Client: The target is the addiction module toxin RelE from Actinopolyspora.

Target sequence: MGRYFLRWGDVAEDAYKKLPGTQQRAVDKRMAQLAENPKDGSSYDPTTDRWTTTADSGSIMIVFALHDNTLRITILRLV

Starting antibody Fv: VH: EVQLVESGGGLVQPGGSLRLSCAASGFDVNRNQIHWVRQAPGKGLEWVASIKLFLGITYYADSVKGRFTISADTSKNTAYLQMNSLRAEDTAVYYCARSELLGDDYSSGAIDYWGQGTLVTVSS VL: DIQMTQSPSSLSASVGDRVTITCRASQSIEDSLAWYQQKPGKAPKLLIYSADDLESGVPSRFSGSRSGTDFTLTISSLQPEDFATYYCQQYYSYKFPWTFGQGTKVEIK

The predicted pose of the binder on its target:
């Protein structure tokens, strides 16, 4: 599937597992898109070197780190 | 044609280890959820572990947590169940099973394909 | 954890009979209920998902329904190939553990 490998920080993984099933499904779909093209539909903050995207019609914010040279995405927070 | 083929079952002593394999064809394990479900002789079905490999998220039944590890290798399109510290109550046929990762909200939890099963017997 | 209470544990029936199997969830699972058929020595097979949606390739004599937390699998006219054990399974909100009913063995009379 996508060009990028996903990893989860412990906090983000715990938050994901606590989401209602419909929100988990929305996150799953967004993660599949993110792995193909992480910058599309995402915002970059150069101050923190962090990316933000949304899922579930904007109700879930996903903060991630992007490592283009190793093709890795690290999911840091779900808000 | 979707297929799941389990292997690696056998006879093992209590406290021993086995690694089960689930070779998948006709679909990409990375785009789906893979489950291990077991059935003790003459008993019903019991969920054991699940992986959303693409996301790197795993889940375990309380009875196996800390002893079993579900994993997968995308290059081989194969899922695994590493079973350590085996007990007599782990004796069962172990099924590998699939559910869709990106299907409809309610159908994504339904298991639509099962392997043939592999027997694990834990006995002195 | 969500408990699935399935009844009866077994039944005997003749070809052509209408067969009804029930499954009760200990709390609301909405429509997140699947039914499986298992023949001796074989893996389970999905019949019904989302409480009442028929899986592709499954004969139309199988149907599912929901009333609150009570779920029913119906076989309208039992065929020889339908003698098997049937399981319900909940998959509500991705909450683990996923739990199965205890099974219903349908035997030939």
């Amino acid at each position: 599937m996508g060009r990028y490998f996903l990893r989860w920080g412990d906090v983000a993984e715990d938050a994901y597992k606590k989401l209602p099933g419909t929100q988990q499904r929305a996150v799953d779909k967004r993660m599949a898109q993110l792995a193909e093209n992480p910058k599309d539909g995402s915002s970059y903050d150069p101050t923190t070197d962090r990316w933000t995207t949304t899922a579930d019609s904007g109700s879930i914010m996903i903060v991630f780190a992007l490592h283009d040279n190793t093709l890795r995405i690290t999911i840091l927070r779900l808000v | 044609e979707v297929q799941l083929v389990e292997s690696g079952g056998g006879l093992v002593q209590p406290g021993g280890s086995l690694r089960l394999s689930c070779a998948a064809s006709g679909f990409d394990v990375n785009r789906n959820q893979i489950h291990w479900v077991r059935q003790a002789p003459g008993k019903g079905l019991e969920w054991v572990a699940s992986i959303k490999l693409f996301l790197g998220i795993t889940y375990y039944a309380d009875s196996v947590k800390g002893r079993f590890t579900i994993s997968a290798d995308t290059s081989k399109n194969t899922a695994y169940l590493q079973m350590n510290s085996l007990r007599a109550e782990d004796t069962a046929v172990y099924y590998c099973a699939r559910s869709e990762l990106l299907g409809d909200d309610y159908s994504s939890g339904a298991i639509d394909y099962w392997g043939q099963g592999t027997l694990v017997t834990v006995s002195s | 954890d969500i408990q699935m209470t399935q009844s009866p544990s077994s039944l005997s029936a003749s070809v052509g009979d209408r067969v009804t199997i029930t499954c009760r969830a200990s709390q609301s699972i909405e429509d997140s209920l699947a039914w499986y058929q298992q023949k001796p020595g074989k893996a389970p097979k999905l019949l019904i998902y989302s409480a009442d949606d028929l899986e592709s390739g499954v004969p139309s004599r199988f149907s599912g329904s929901r009333s609150g937390t009570d779920f029913t699998l119906t076989i309208s006219s039992l065929q020889p190939e339908d003698f098997a054990t049937y399981y319900c399974q909940q998959y509500y909100s991705y909450k683990f553990p996923w739990t199965f009913g205890q099974g219903t063995k349908v035997e030939i009379k």

Consultant: Every structure and outcome discussed here is a computed prediction, not a measurement.

Client: With each chain numbered sequentially, how do you rate heavy K52→A together with light Y94→I?

Consultant: Most likely very harmful. In the starting design, heavy K52 in CDR-H2 hydrogen-bonds to target Y16 and forms a salt bridge with target D28, while light Y94 in CDR-L3 lies against target Q24 and R25. The mutant has no reliable pose. Alanine cannot make lysine's polar contacts and isoleucine lacks tyrosine's broad ring, so either mutation could be responsible.

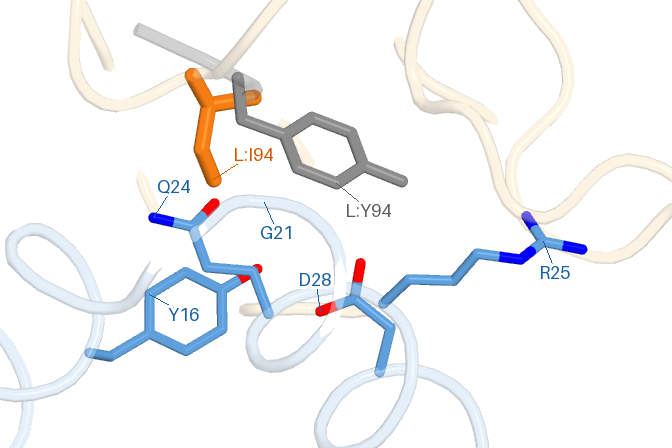
Light Y94→I laid onto the starting pose, with the old side chain gray, the new one orange, and target residues including Q24 and R25 blue. Throughout, dashed lines are the polar contacts of just the one model drawn; the discussion ignores those that don't recur across predictions.

Client: Does the binder attach better after heavy Y59→R?

Consultant: No, it is predicted to attach less well. Heavy Y59 in CDR-H2 rests against target K17. Where the arginine would sit is uncertain, but it trades an aromatic surface for a positive charge beside a lysine, which is plausibly unfavorable.

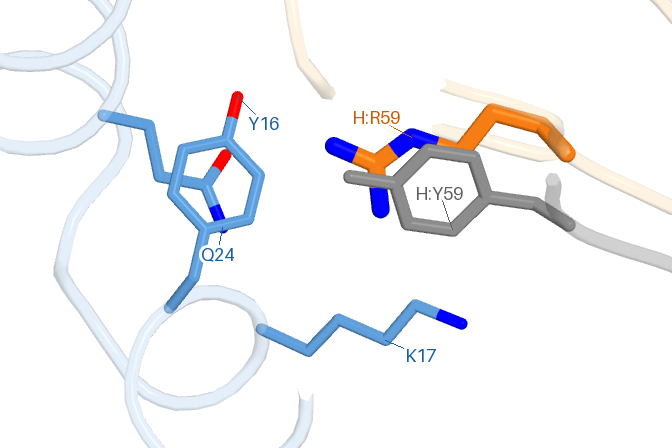
Heavy Y59→R with target Y16, K17 and Q24.

Client: Should heavy K52→N plus heavy L101→K go into the affinity-maturation round?

Consultant: No, the pair is expected to undermine binding severely. Asparagine cannot keep the salt bridge from heavy K52 to target D28, and heavy L101 in CDR-H3 also touches that aspartate. A lysine at heavy 101 might seem a substitute source of charge, but no dependable pose supports that idea, and the two effects cannot be separated.

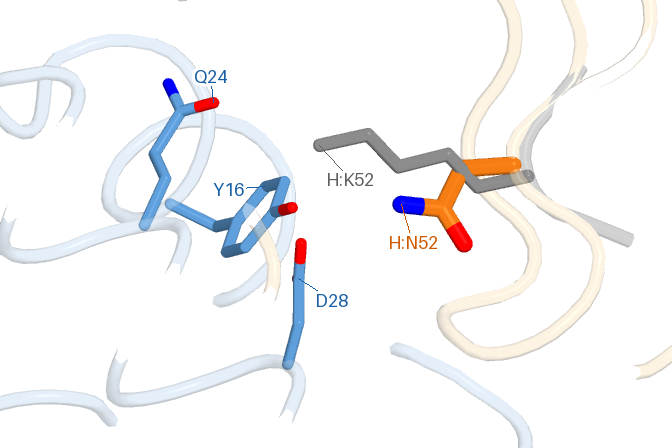
Heavy K52→N laid onto the starting pose, with target Y16, Q24 and D28.

Client: So if I introduce heavy I57→M and heavy Y59→D, does binding go down?

Consultant: Yes, predicted binding drops. Heavy I57 in CDR-H2 fits against target W8, E13, Y16 and K17, and heavy Y59 covers the same lysine. The mutant's contacts are unresolved. Aspartate could in principle pair with target K17, but losing the ring, the branched isoleucine or both may cost more.

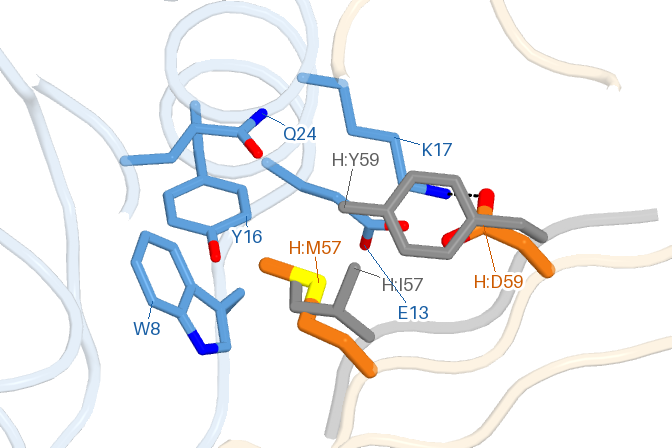
Heavy I57→M and Y59→D with target W8, E13, Y16 and K17.

Client: After the light S93→T mutation, is binding going down?

Consultant: No, it stays about level in the predictions. Light S93 in CDR-L3 only grazes target G21. Threonine, with its extra methyl group, makes fuller contact there, but apparently to little effect. The starting sequence remains the working design.

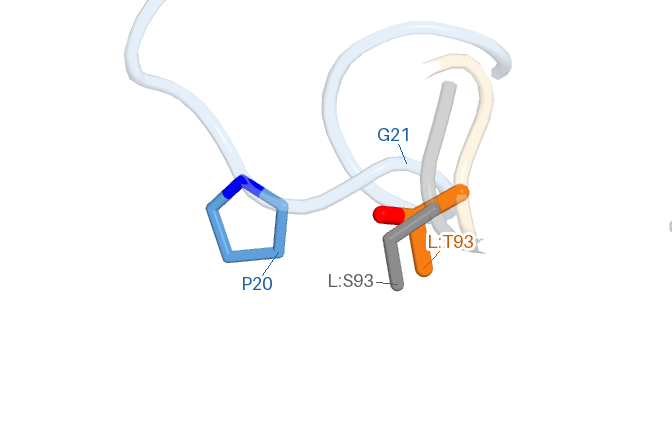
Light S93→T with target P20 and G21.

Client: Would heavy I57→Y make the binder better?

Consultant: Probably not; it looks far worse. No trustworthy pose replaces the isoleucine's fit against target W8, E13, Y16 and K17. Because this mutation comes alone, it shows that the position is sensitive. A long, rigid ring may simply not fit where a compact hydrophobic side chain does, even with aromatic neighbors.

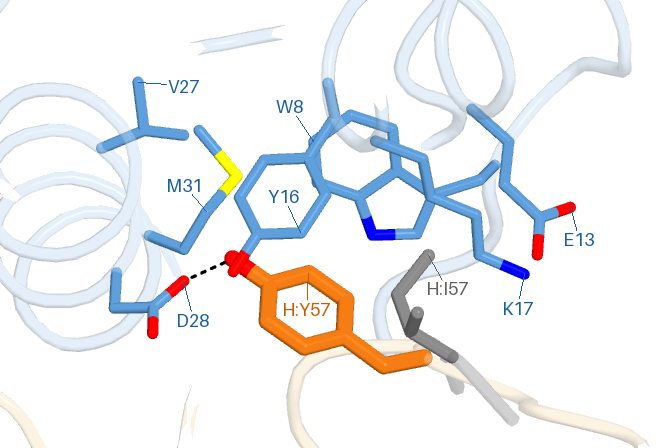
Heavy I57→Y with target W8, E13, Y16 and K17.

Client: How do you rate heavy Y59→G?

Consultant: Very harmful, most likely. Glycine removes the side chain that rests on target K17 and can loosen the backbone, and the mutant cannot be placed with confidence. Since arginine also fares worse here, as does the mutant containing aspartate, I infer that the ring is useful support for the lysine's hydrocarbon stem.

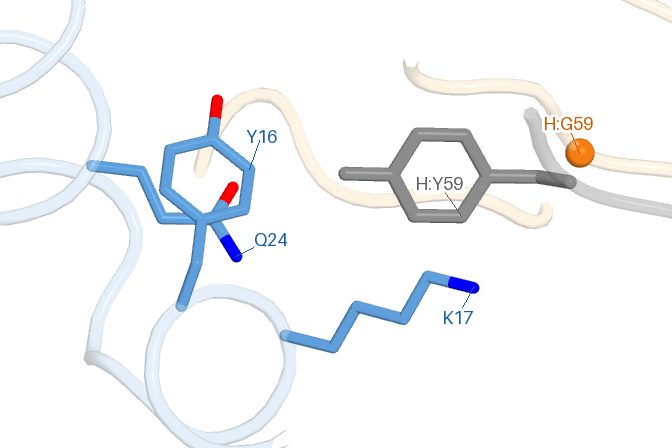
Heavy Y59→G with target Y16, K17 and Q24.

Client: Can you say whether the binder attaches better after heavy F54→L?

Consultant: Yes, it is predicted to attach far better. Heavy F54 in CDR-H2 contacts target L6, M31 and A32, whereas leucine keeps only A32, so its own contacts do not explain the gain. Perhaps the smaller side chain lets the loop settle, since neighboring heavy L55 now also lies against target W8 and Y16. This mutant becomes the working design.

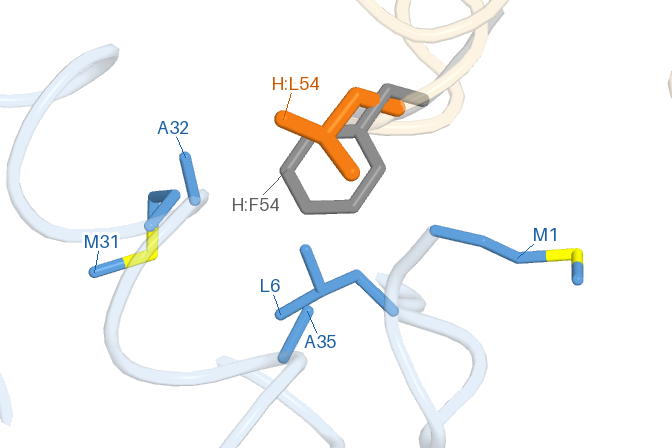
Heavy F54→L with target L6, M31 and A32.

Client: Should heavy L55→R with heavy G103→D go into affinity maturation?

Consultant: No, they are predicted to weaken binding greatly. Heavy L55 makes a backbone hydrogen bond to target W8 and nestles among target W8, Y16, D28 and M31. Heavy G103 in CDR-H3 just brushes target K29. The mutant yields no credible pose. Arginine probably suits that largely hydrophobic patch poorly, though replacing a flexible glycine could also hurt.

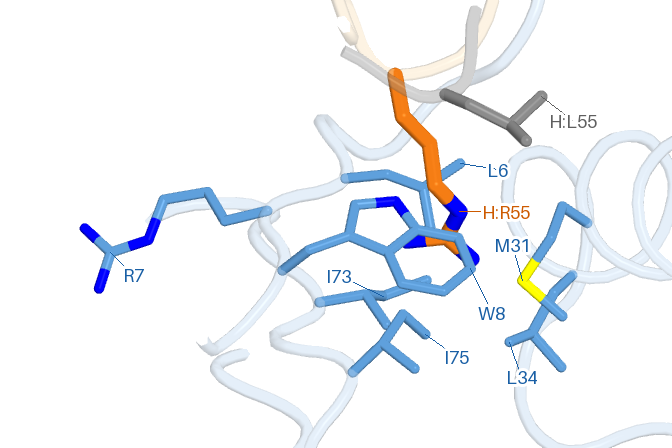
Heavy L55→R laid onto the working design's pose, with target L6, W8 and M31.

Client: If I introduce heavy L101→R and light Y94→F, does binding fall?

Consultant: Yes, it falls sharply in the predictions. Heavy L101 touches target D28, and in the current working design light Y94 lies along target K18, L19 and P20. The new contacts cannot be assigned, so the added charge and the missing hydroxyl both remain suspects. A nearby aspartate evidently does not guarantee that a mutant with more positive charge does better.

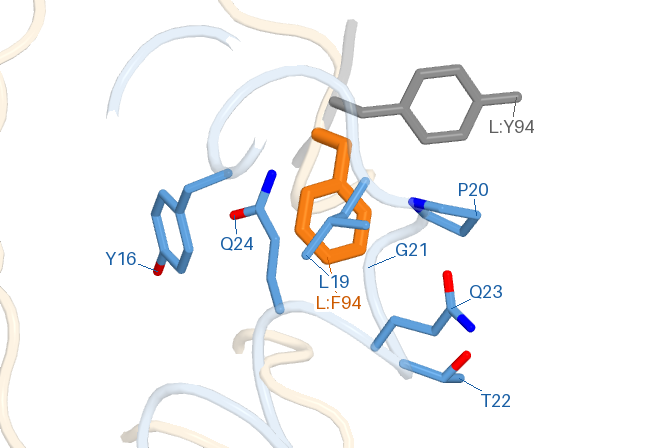
Light Y94→F laid onto the working design's pose, with target L19, P20 and G21.

Client: After light S93→D, is binding to the target going down?

Consultant: No, it is predicted to go up instead. The serine only skims target G21 and Q24. Aspartate sits against target P20 and hydrogen-bonds to the backbone of G21. Light Y94 also gains contact with target G21, and light K95 gains a hydrogen bond to the backbone of target L19. This target loop leads into a helix, where exposed backbone amides often suit a carboxylate, which may explain why threonine brings no similar gain. Light D93 joins the working design.

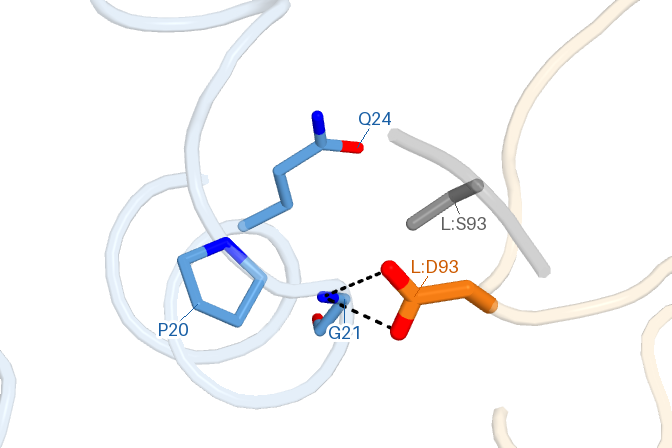
Light S93→D with target P20, G21 and Q24.

Client: Would heavy N30→W with light Y94→R make the binder better?

Consultant: Probably, yes. Heavy N30 in CDR-H1 has no consistent target contact, while tryptophan reaches target R3, and aromatic rings often pair well with arginine. Light R94 keeps the tyrosine's contacts with target G21 and R25 and adds a salt bridge to target D28, while heavy K52 loses its own. The gains seem to outweigh that loss and the like charge of nearby target R25. Neither mutation can take sole credit, and both enter the working design.

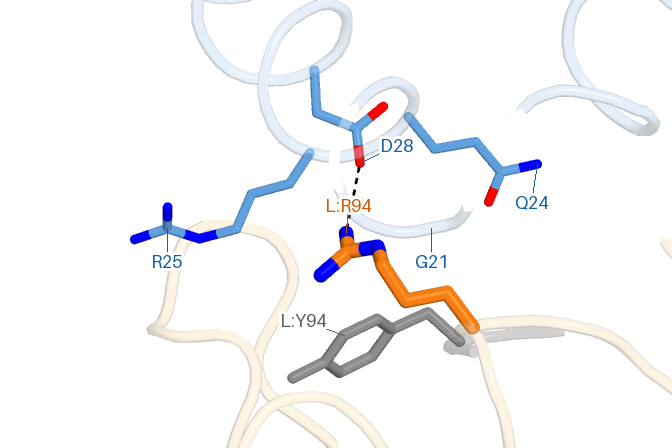
Light Y94→R with target G21, Q24, R25 and D28.

Client: How do you rate heavy G56→I?

Consultant: Harmful, most likely. Glycine and isoleucine at this CDR-H2 position both make only glancing contact with target L6, so the contacts offer no explanation. The loop may need a backbone shape that glycine adopts more easily.

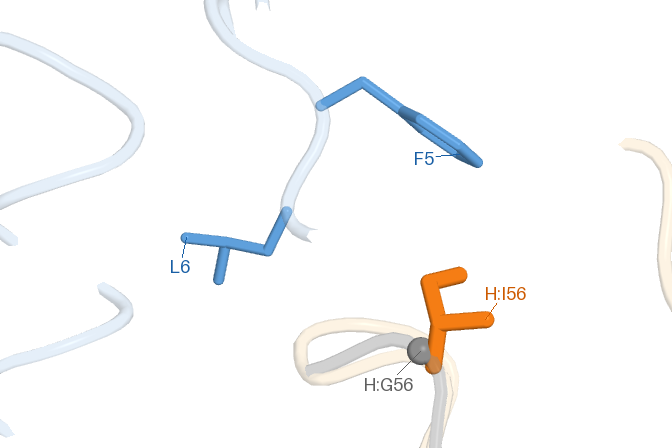
Heavy G56→I with target F5 and L6.

Client: Does the binder attach better after heavy W30→Y?

Consultant: No, it is expected to attach less well. Tyrosine gives up tryptophan's packing against target R3 and instead hydrogen-bonds to the backbone of target Y4. The broader ring against the arginine appears to be worth more than that bond.

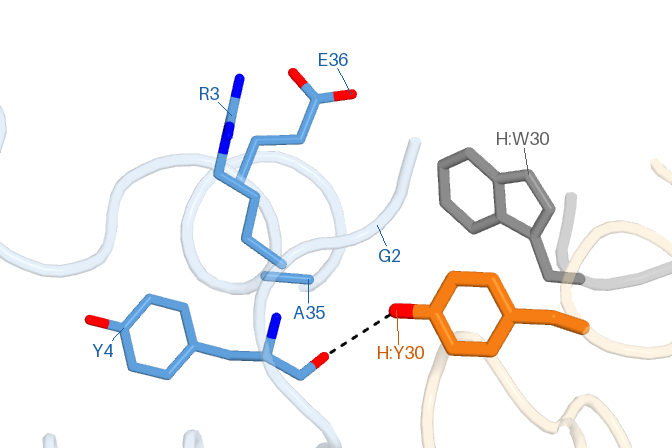
Heavy W30→Y with target R3 and Y4.

Client: Should heavy L102→V go into the affinity-maturation round?

Consultant: No, it lowers predicted binding. Heavy L102 in CDR-H3 leans on target D28 and K29, whereas the shorter valine holds no lasting contact, and the pose shifts. Heavy D28 and R31 gain salt bridges to target R3 and E36 respectively, and heavy W30 meets target F5. However, heavy K52 loses its hydrogen bond to target Y16, heavy L54 leaves target A32, and heavy L55 loses its packing against target W8. Leucine's reach may help keep CDR-H2 seated.

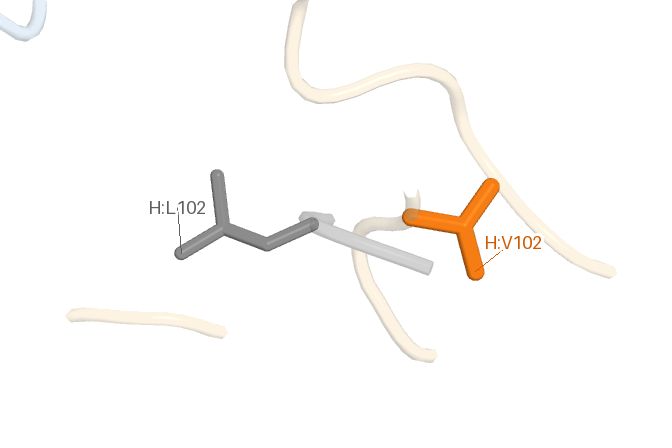
Heavy L102→V, with the earlier binder laid onto the mutant's pose.

Client: So if I introduce heavy W30→D and light R94→Q, does binding go down?

Consultant: Yes, modelled binding drops. Heavy D30 replaces ring packing with a salt bridge to target R3. Light Q94 still touches target G21 but gives up R25 and the bridge to D28. Heavy K52 regains its bridge to target D28 and heavy D105 packs against target R25, while heavy G103 loses its backbone hydrogen bond to that arginine. The new charge pairs apparently do not compensate, though the blame cannot be divided between the mutations.

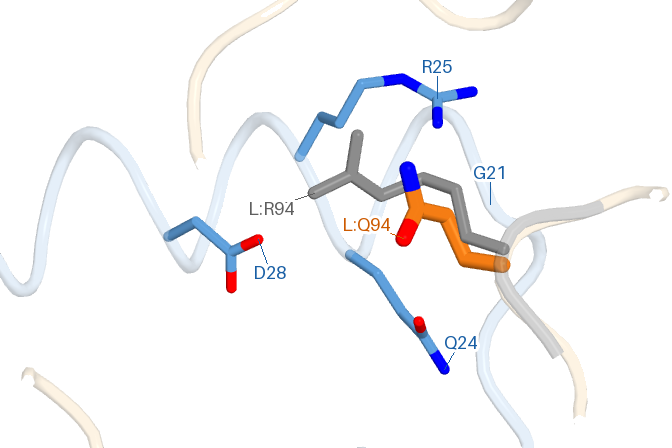
Light R94→Q with target G21, Q24, R25 and D28.

Client: After heavy L55→I and light F96→H, is binding going down?

Consultant: Yes, it is predicted to go down. Heavy I55 keeps the backbone hydrogen bond to target W8 and contact with target D28 and M31, but no longer packs against W8 and Y16. The pose moves: heavy D28 pairs with target R3, heavy W30 reaches target F5, heavy K52 trades target Y16 for D28, and heavy L102 leaves target D28 and K29. Light 96 in CDR-L3 has no stable target contact either way, so isoleucine's different branching is the likelier cause, although an indirect effect of histidine remains possible.

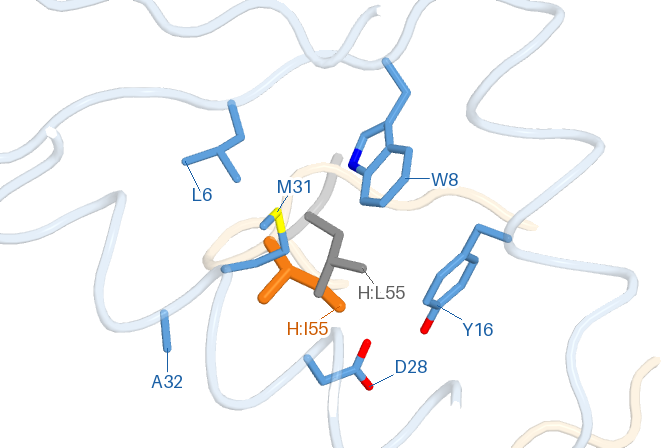
Heavy L55→I with target W8, Y16, D28 and M31.

Client: Which design comes out best overall?

Consultant: The working design carrying heavy N30→W, heavy F54→L, light S93→D and light Y94→R. It ranks far above the start in the predictions, and its interface is modelled with confidence.

Its sequence: VH: EVQLVESGGGLVQPGGSLRLSCAASGFDVWRNQIHWVRQAPGKGLEWVASIKLLLGITYYADSVKGRFTISADTSKNTAYLQMNSLRAEDTAVYYCARSELLGDDYSSGAIDYWGQGTLVTVSS VL: DIQMTQSPSSLSASVGDRVTITCRASQSIEDSLAWYQQKPGKAPKLLIYSADDLESGVPSRFSGSRSGTDFTLTISSLQPEDFATYYCQQYYDRKFPWTFGQGTKVEIK

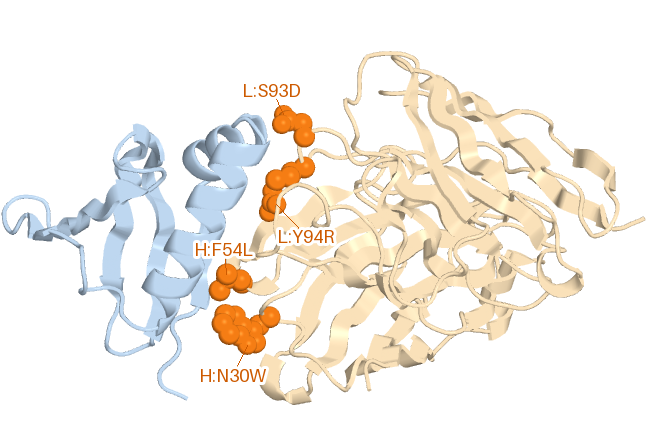
The whole final complex, with the target pale blue, the binder pale orange, and side chains that differ from the start as orange spheres.

Client: What does this target want from a binder?

Consultant: The predictions favor an aliphatic core in CDR-H2: heavy L54 against target A32, heavy L55 among target W8, Y16, D28 and M31, and heavy I57 against target W8, E13 and Y16. Alongside it, heavy K52 hydrogen-bonds to target Y16, while the heavy T58 backbone and Y59 ring hold target K17. In CDR-H3, heavy L102 reaches target D28 and K29, and heavy G103 and D105 engage target R25.

Around that core, they favor aspartate at light 93 for the backbone of target G21, with light K95 bonding to the backbone of target L19. They also favor the combination of a broad ring at heavy 30 against target R3 and arginine at light 94 paired with target D28.

They disfavor bulkier replacements at heavy 54, 56 and 57, removing the ring at heavy 59, and shortening heavy 102. Changes at heavy 52, 55, 101 and 103 also look risky, though that evidence comes only from paired mutations. Mutants that gain salt bridges while giving up established packing fare worse, so preserving the packing comes first.